# Reworking a nanobody against an actinomycete monooxygenase, one candidate at a time

The target is a monooxygenase from Actinomycetes, possibly one domain of a longer protein, and the binder is a nanobody.

Target sequence: MWAVIGVWDIDADAIEPLRDQLTLMASSKIGLPGFVHGTWTRDGHMIQVYADEADARRYHQAMIDQGAVEPPGVRNVVWAVAEVGAESDASGWTDRAGQHHPPTTSPEPPG

Starting nanobody: EVQLVESGGGLVQAGGSLRLSCVASGITFNTGLTAWYRQPPGNERDWVATILNDLTDYADSVKGRFTVSRDNAKNTLYLQMNSLEPEDTATYYCWDERYLIWGQGTLVTVSS

Here is the predicted structure of the unmutated complex.
């Protein structure tokens, strides 16, 4: 799996008018090729996980190619692609190859 | 001034077709993520379709009936809506992720 990572510095008075945009960012991604999941923080940070490198890089590059104009009070700090090493959630954890490991117990209890 | 302006809405009978347009000014549509949303009367805004560069995807409820496209020469995003159903009645909005803007919407009413 491969992540697209975005970090923005957003002026305090610019965050409230943009808050509803976070749900649009989240909902617009569900059907993209290879999209696995994404998280958008209220502080303007984002991580989107894609199944394949090509899918992650396609989204990443398309936003670069669109251009650099940003809303007033919004400045990009990080825009990067990185390979996912591991993930977890309440249903278990997912290794680097994308295989899901369901929660049964902690990894083998000390004996 | 940056604006998105939706048009092409109207009253249509079930089974009919409409093409919506979203014209951008002050920004250029090209490769980024642009989407259509709709807000049925008395309900929240729902995702309809996404275009990212040449990739498209659709909500299950509109798949096979709606087609999103973009004409860069006209700086316009389109939504072709076929086989319309009364459940498609809504105000339709276009949205651009890069510039974080949307328009005022265009009303589509589908009568039975």
């Amino acid at each position: 799996m491969w992540a697209v990572i975005g970090v923005w510095d957003i002026d305090a008075d610019a965050i409230e008018p943009l808050r509803d945009q976070l749900t649009l960012m989240a909902s617009s991604k569900i059907g993209l090729p290879g999209f696995v999941h994404g998280t958008w923080t209220r502080d303007g940070h984002m991580i989107q996980v894609y199944a394949d490198e090509a899918d992650a890089r396609r989204y990443h590059q398309a936003m670069i190619d669109q251009g650099a104009v940003e809303p007033p009070g919004v400045r990009n700090v990080v825009w990067a692609v990185a390979e996912v090493g591991a993930e977890s959630d309440a249903s278990g954890w997912t290794d680097r190859a994308g295989q899901h490991h369901p929660p049964t117990t902690s990894p083998e209890p000390p004996g | 001034e940056v604006q998105l302006v939706e048009s092409g809405g109207g009253l249509v009978q079930a089974g009919g077709s409409l093409r919506l347009s979203c014209v951008a000014s002050g920004i250029t549509f090209n490769t980024g993520l642009t989407a259509w949303y709709r807000q049925p009367p008395g309900n929240e805004r729902d995702w309809v379709a996404t275009i990212l560069n040449d990739l498209t995807d659709y909500a299950d409820s509109v798949k096979g009936r709606f087609t999103v496209s973009r004409d860069n020469a006209k700086n316009t995003l389109y939504l072709q809506m076929n086989s319309l159903e009364p459940e498609d009645t809504a105000t339709y909005y276009c949205w651009d992720e890069r510039y974080l803007i949307w328009g005022q919407g265009t009303l589509v009413t589908v009568s039975s």

Every structure here, and every verdict on whether a change helped, hurt or did nothing, was computed rather than measured. Residues are numbered sequentially along each chain, not by an antibody scheme.

## Y99F

The first candidate carried Y99F, in CDR3 of the starting design. With Y99F in place, predicted binding stayed about level, so the starting design remained the current lead. Tyr99 had packed against the target's Val69, and Phe99 did the same. The likely reason is that the aromatic ring does the work here and the hydroxyl adds little. Nearby, CDR1 rearranged: the Thr31 side chain lost its hydrogen bond to the backbone of target Ala62, while the binder's Gly32 swapped a backbone hydrogen bond to Gln66 for one to Ala62.

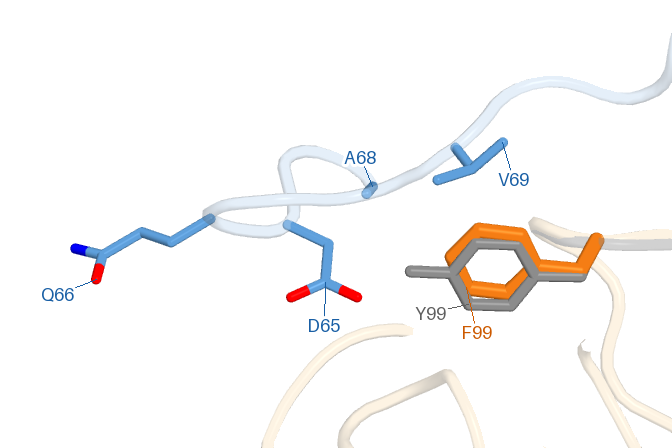
Close-up of Y99F near target residues Asp65, Gln66, Ala68 and Val69, with the old side chain in gray, the new one in orange and the target's residues in blue. Dashes in these pictures mark polar contacts in a single prediction; the text counts only contacts that most of the models share.

## L100R

Next came L100R, one position along in CDR3. In the L100R variant, the interaction with the target was predicted to be preserved, and the lead did not change. Leu100 had packed on the target's Leu18, Gln21, Met25 and Pro71, and its backbone hydrogen-bonded to Gln21. Arg100 kept that backbone bond and still packed on Leu18, Met25 and Pro71, adding Trp8. Arginine's long, partly greasy chain probably stood in for leucine's bulk. Two hydrogen bonds elsewhere, from Gly32 to Gln66 and from Arg98 to Gly67, disappeared.

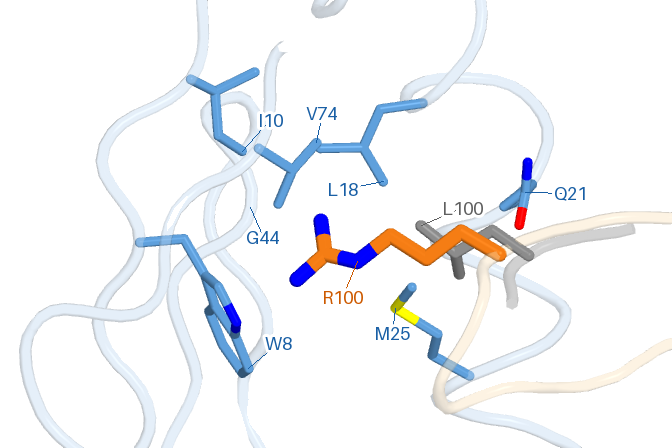
Close-up of L100R with the target's Trp8, Leu18, Gln21 and Met25 among the residues drawn.

## T31N

T31N changed a CDR1 residue. Relative to the current lead, it was predicted to make the interaction neither stronger nor weaker, so the starting design stayed in front. The Thr31 side chain had hydrogen-bonded to the backbone of target residues Ala62 and Gln66. Asn31 instead formed a hydrogen bond with Asp65 and still packed on Ala62. One polar side chain replaced another, which may be why little changed overall. Around it, Asn30 and Asp57 gained hydrogen bonds to the target backbone, while Gly32 lost one and Leu52 lost its packing on Ala62.

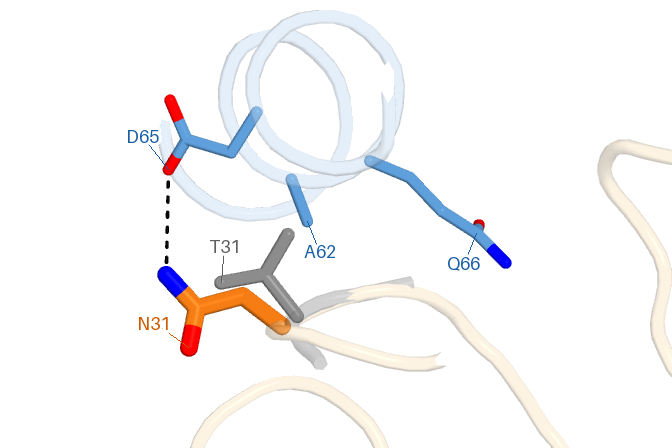
Close-up of T31N beside target residues Ala62, Asp65 and Gln66.

## L33N, Y99F and L100N

This candidate combined L33N in CDR1 with Y99F and L100N in CDR3. Once all three were adopted, the binder was predicted to bind the target far more loosely, and the set was dropped. In the lead, Leu33 packed on the target's Lys29, Tyr99 on Val69, and Leu100 on the Leu18, Met25 and Pro71 patch. The model found no trustworthy placement for the new complex, so there are no new contacts to compare. Y99F had been neutral alone, which points suspicion at the two leucine-to-asparagine replacements, both trading greasy bulk for polarity. This candidate cannot separate them.

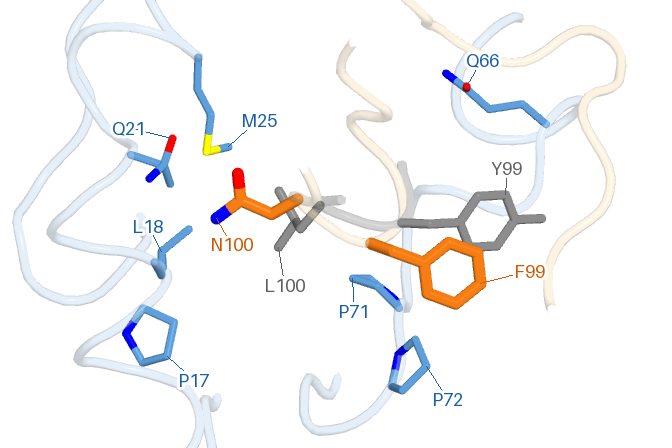
Close-up of L100N and Y99F, with the target's Leu18, Gln21, Met25 and Pro71 among the residues drawn.

## R98E

R98E reversed the charge of a CDR3 residue. The variant was predicted to associate about as readily as the current lead, which therefore stood. Arg98 had formed a salt bridge with the target's Glu70 and a side-chain hydrogen bond to the backbone of Gly67. Glu98 lost both but still packed on Met63 and Gln66. Elsewhere, Asn30 gained a hydrogen bond to the backbone of Asp65, and Trp47 began packing on Ile30. These gains may have offset the losses, which suggests that the salt bridge was not essential.

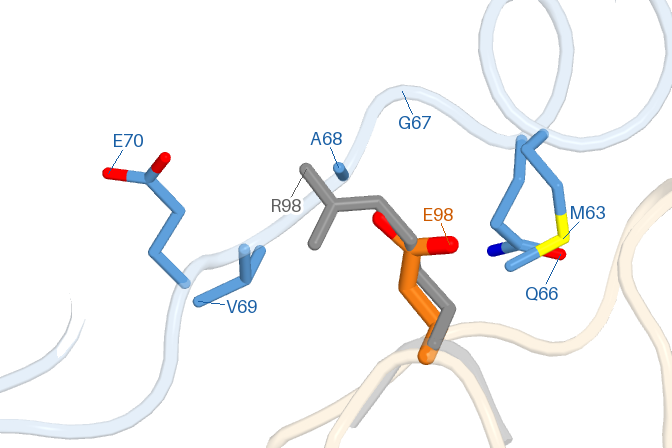
Close-up of R98E near the target's Met63, Gln66, Gly67 and Glu70.

## W95Y

W95Y exchanged one CDR3 aromatic for another. With W95Y in place, predicted binding again stayed about level, and the lead was unchanged. Trp95 had hydrogen-bonded to the target's Gln21 and packed on Leu24 and Met25, whereas Tyr95 only grazed Met25. Other residues picked up contacts: Trp102 formed a hydrogen bond with Gln21, and Asp57 formed one with the backbone of Gly31. Those may have made up for the smaller ring, although hydrogen bonds from Tyr37 and Leu100 were lost as well.

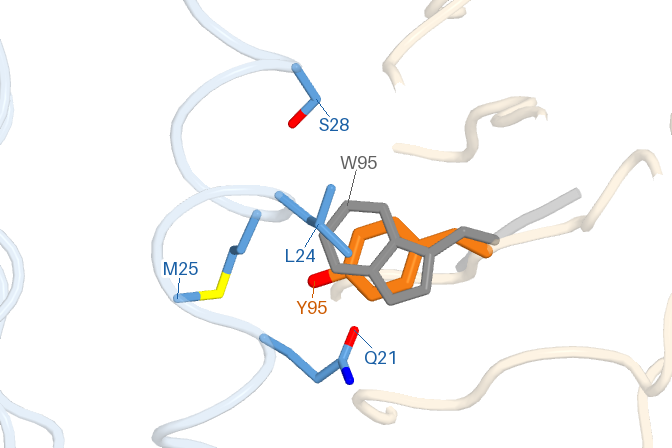
Close-up of W95Y with target residues Gln21, Leu24, Met25 and Ser28.

## W95D

The same position then received aspartate. In the W95D variant, the interaction with the target was predicted to be greatly weakened, so the starting design remained the lead. No reliable pose emerged, and the fate of the contacts to Gln21, Leu24 and Met25 is unknown. The chemistry offers a plausible reason: a small, charged side chain is a poor substitute for a large aromatic one beside leucine and methionine.

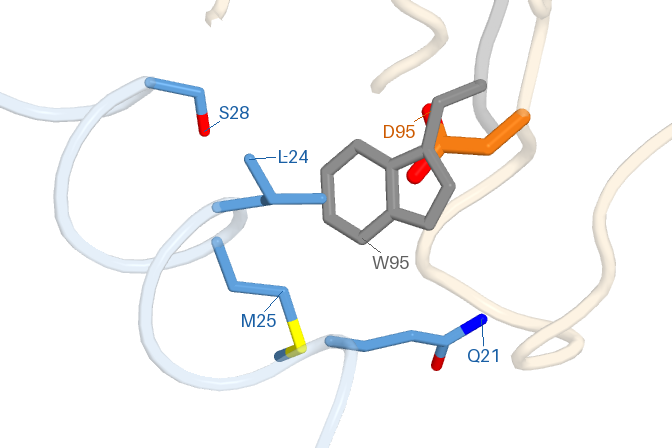
Close-up of W95D with target residues Gln21, Leu24, Met25 and Ser28.

## R98T

R98T returned to the position where glutamate had been tried. Relative to the starting design, it was predicted to make the interaction stronger, and the R98T design became the current lead. Arg98's salt bridge with Glu70 and hydrogen bond to Gly67 were gone, and Thr98 packed on the target's Gln66 and Ala68. As with R98E, Asn30 gained a bond to the Asp65 backbone and Trp47 packed on Ile30. Since those gains appeared in both variants, the difference may lie in the side chain itself: a small, uncharged residue seems to suit this spot better than a long, charged one of either sign.

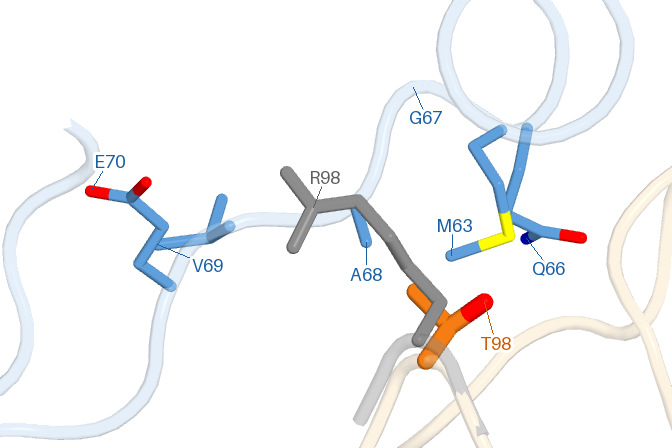
Close-up of R98T near the target's Met63, Gln66, Ala68 and Glu70.

## L52I, W95Y and Y99D

Built on the new lead, this candidate joined L52I in CDR2 to W95Y and Y99D in CDR3. It was predicted to associate far less readily than the lead and was not kept. Leu52 had packed on the target's Leu32, Tyr59 and Ala62, Trp95 on Leu24 and Met25, and Tyr99 on Ala68. The new complex had no dependable pose. W95Y had been tolerated alone in the earlier lead, so placing a charge at 99, against a nonpolar neighbor, is a reasonable suspect, but the three replacements were not separated.

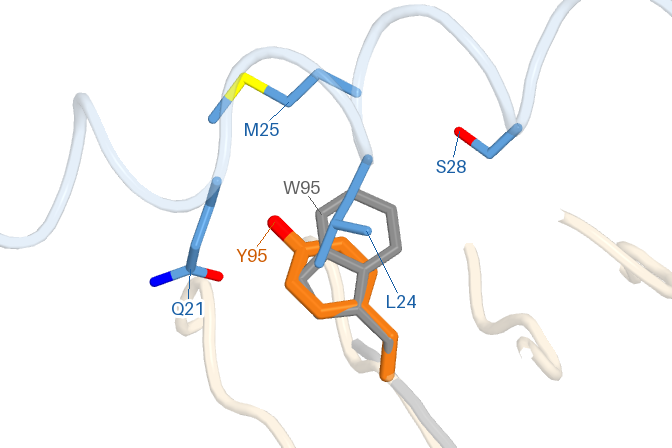
Close-up of W95Y, with the variant laid onto the earlier design's pose, near target residues Gln21, Leu24, Met25 and Ser28.

## T31L

T31L put a greasy side chain into CDR1. Once it was adopted, the binder was predicted to bind the target much more loosely, so the R98T design stayed the lead. Thr31's side chain had hydrogen-bonded to the backbone of the target's Ala62 and Gln66. Leucine's side chain cannot form such bonds, whereas the asparagine tolerated earlier can. That contrast probably matters, though no credible pose was available to confirm it.

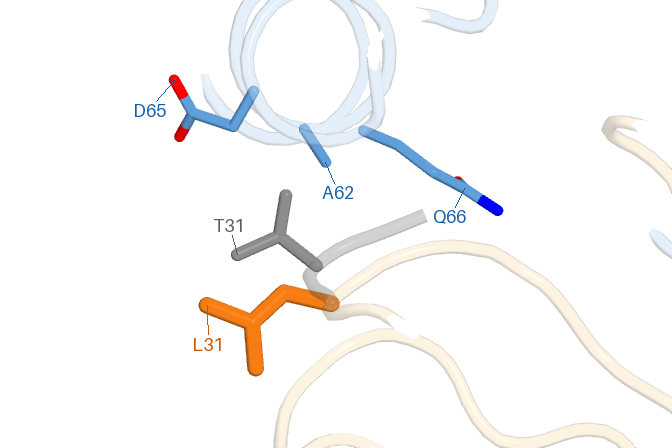
Close-up of T31L beside target residues Ala62, Asp65 and Gln66.

## T31R, L55I and E97S

Three loops changed together here: T31R in CDR1, L55I in CDR2 and E97S in CDR3. With them in place, predicted binding fell sharply, and the lead was retained. Thr31 had its hydrogen bonds to Ala62 and Gln66, Leu55 packed on the target's Pro33 and Arg58, and Glu97 formed a salt bridge with Lys29 and a hydrogen bond with Tyr59. Serine cannot supply the negative charge for that salt bridge, which may have contributed. With no convincing pose and no single-residue comparisons, the blame cannot be divided.

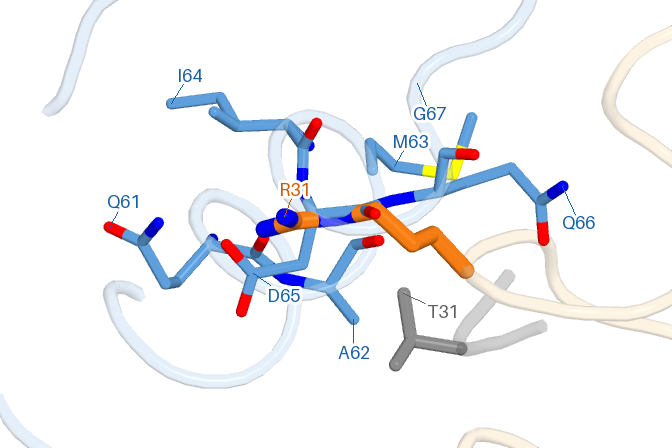
Close-up of T31R, with the variant laid onto the earlier design's pose, near the target's Ala62, Asp65, Gln66 and Gly67.

## L100N

L100N now appeared by itself. In this variant, the interaction with the target was predicted to be far weaker, and the lead held. Leu100 had packed on the target's Leu18 and Met25, with its backbone bonded to Gln21. Again the model gave no firm placement. Asparagine is short and polar, so it probably cannot fill this greasy patch as leucine does, or as arginine's longer chain could. The result also makes L100N a likely contributor to the earlier triple candidate's failure.

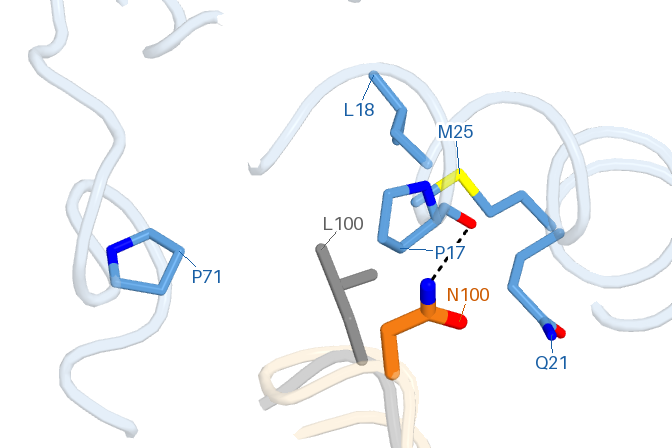
Close-up of L100N with target residues Pro17, Leu18, Gln21, Met25 and Pro71.

## D57G

D57G removed a whole side chain from CDR2. Relative to the R98T design, it was predicted to make the interaction stronger, so the lead now carried R98T and D57G. Asp57 had packed on the target's Gly31, and Gly57 merely skimmed Gly31 and Leu32. Trp47 gained packing on Gly31 and Leu100 on Gln21, while Asn30 and Thr98 lost packing on Gln66. A charged side chain may have been poorly served beside these nonpolar residues.

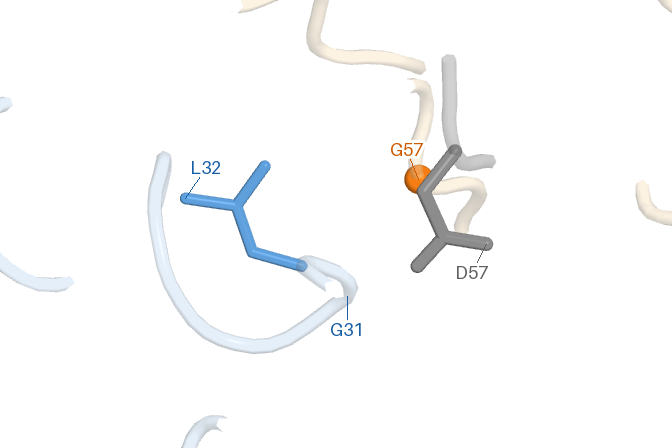
Close-up of D57G beside target residues Gly31 and Leu32.

## I101H

I101H altered a CDR3 residue at the edge of the interface. The variant was predicted to associate about as readily as the lead, which did not change. Both Ile101 and His101 made only marginal contact with the target's Gln21, so the side chain here probably has little influence.

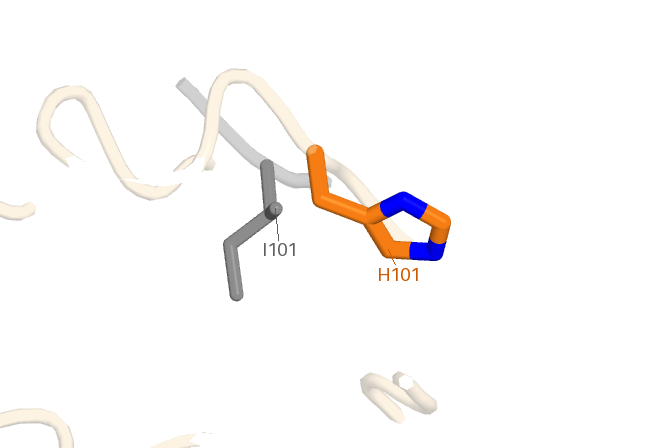
Close-up of I101H, where no target residue is close enough to be drawn.

## N30Q

N30Q lengthened a polar CDR1 side chain. With N30Q in place, predicted binding stayed about level, and the lead was kept. Asn30 had hydrogen-bonded through its side chain to the backbone of Asp65 and through its own backbone to Gln66. Gln30 just brushed Gln66. The lost bonds seem to have mattered little, though the contacts do not show why.

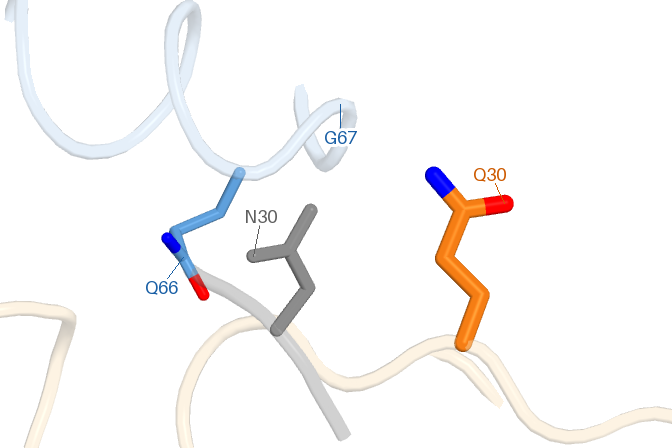
Close-up of N30Q, with the old binder laid onto the new pose, near target residues Gln66 and Gly67.

## F29G, N53G and I101H

This candidate brought together F29G in CDR1, N53G in CDR2 and I101H in CDR3. Once the trio was adopted, the binder was predicted to bind the target more tightly, and all three joined the lead. None of the original residues had more than a faint contact: Phe29 with Gln66, Asn53 with Ala62, and Ile101 with Gln21. Gly29 had no lasting contact, Gly53 lightly touched Gln66, and Leu55 gained packing on Tyr59. I101H alone had been neutral, but F29G and N53G were never separated. The contacts do not fully explain the gain.

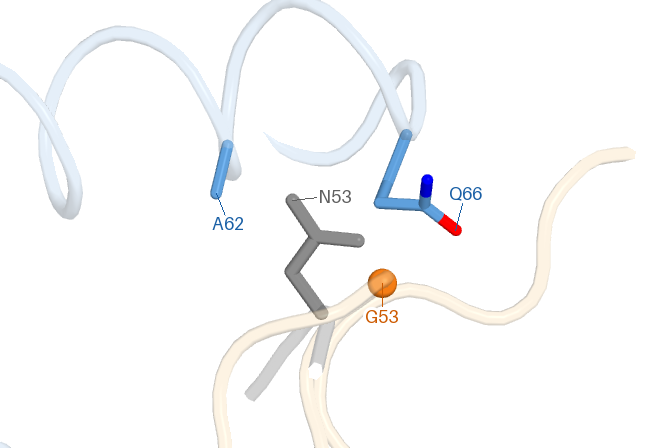
Close-up of N53G with target residues Ala62 and Gln66.

## H101S

H101S revisited the residue just introduced. In this variant, the interaction with the target was predicted to be preserved, so His101 stayed in the lead. Ser101, like His101, had only slight contact with Gln21, consistent with a position that places few demands on its side chain.

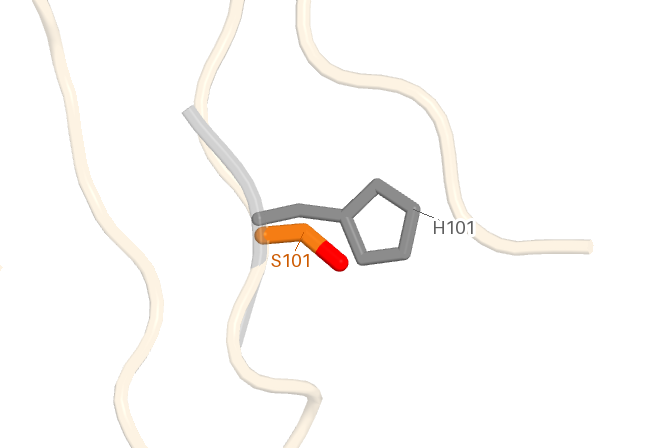
Close-up of H101S, where no target residue is close enough to be drawn.

## N30Q, revisited

N30Q was tried again, this time on the newer lead. Relative to that lead, it was predicted to make the interaction neither stronger nor weaker, and Asn30 was retained. Asn30 had packed on the target's Gln66 and Gly67, and Gln30 kept only the Gln66 contact. The two side chains share the same polar group, which may be why they are interchangeable here.

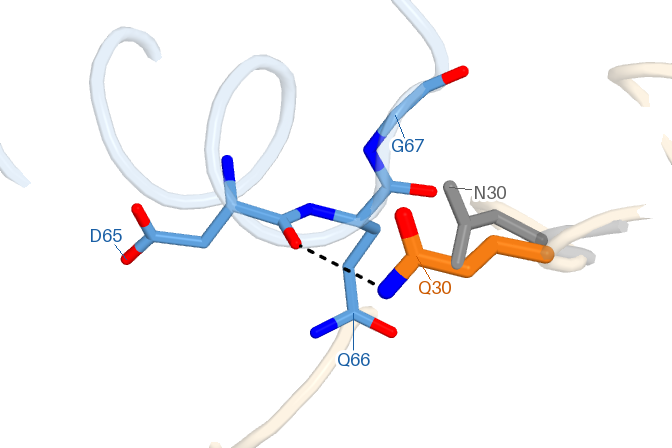
Close-up of N30Q near target residues Asp65, Gln66 and Gly67.

## The final design

The overall best was the design carrying R98T, D57G, F29G, N53G and I101H, predicted to bind far more tightly than the starting nanobody.

Final nanobody: EVQLVESGGGLVQAGGSLRLSCVASGITGNTGLTAWYRQPPGNERDWVATILGDLTGYADSVKGRFTVSRDNAKNTLYLQMNSLEPEDTATYYCWDETYLHWGQGTLVTVSS

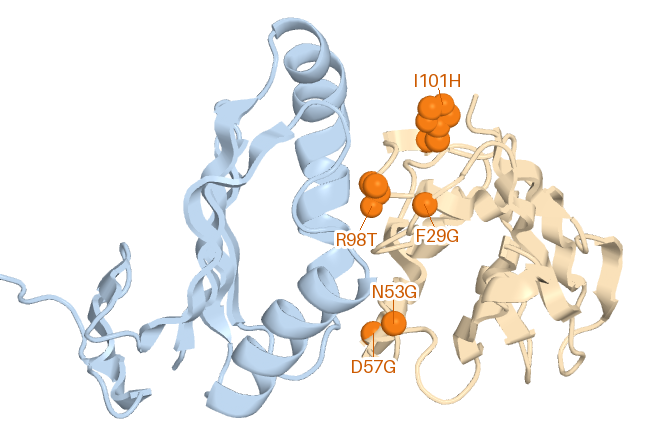
The whole final complex, with the target in pale blue, the binder in pale orange and the side chains that differ from the start shown as orange spheres.

## What this target wants from a binder

The predictions favor a greasy CDR3 core. Position 100 needs reach and bulk against the target's Pro17, Leu18 and Gln21: leucine serves, arginine was tolerated, and asparagine was costly. Position 95 favors an aromatic residue beside Leu24 and Met25, where tryptophan and tyrosine were comparable and aspartate did badly. At 99, either tyrosine or phenylalanine works; aspartate is suspect but was tested only in company.

Around that core, smaller and uncharged looks better. Threonine at 98 outperformed arginine, while glutamate did not, and glycine at 57 outperformed aspartate. Glycines at 29 and 53 arrived together in a successful candidate, so their separate value is unknown.

Polar contacts still matter in places. Position 31 accepted threonine or asparagine but not leucine, although Thr31 has no prominent contact in the final model, so the reason remains tentative. Glu97 pairs with the target's Lys29 and is worth keeping, as its loss was tested only within a failed trio. Tyr37 and Thr50 hydrogen-bond to the target's backbone around Leu24 and Ser28, and neither was varied. Positions 30 and 101 tolerated every single replacement tried, leaving room to adjust other properties.

The things to avoid are short polar or charged side chains in the CDR3 core, and a charge at the rim kept only because it forms a salt bridge.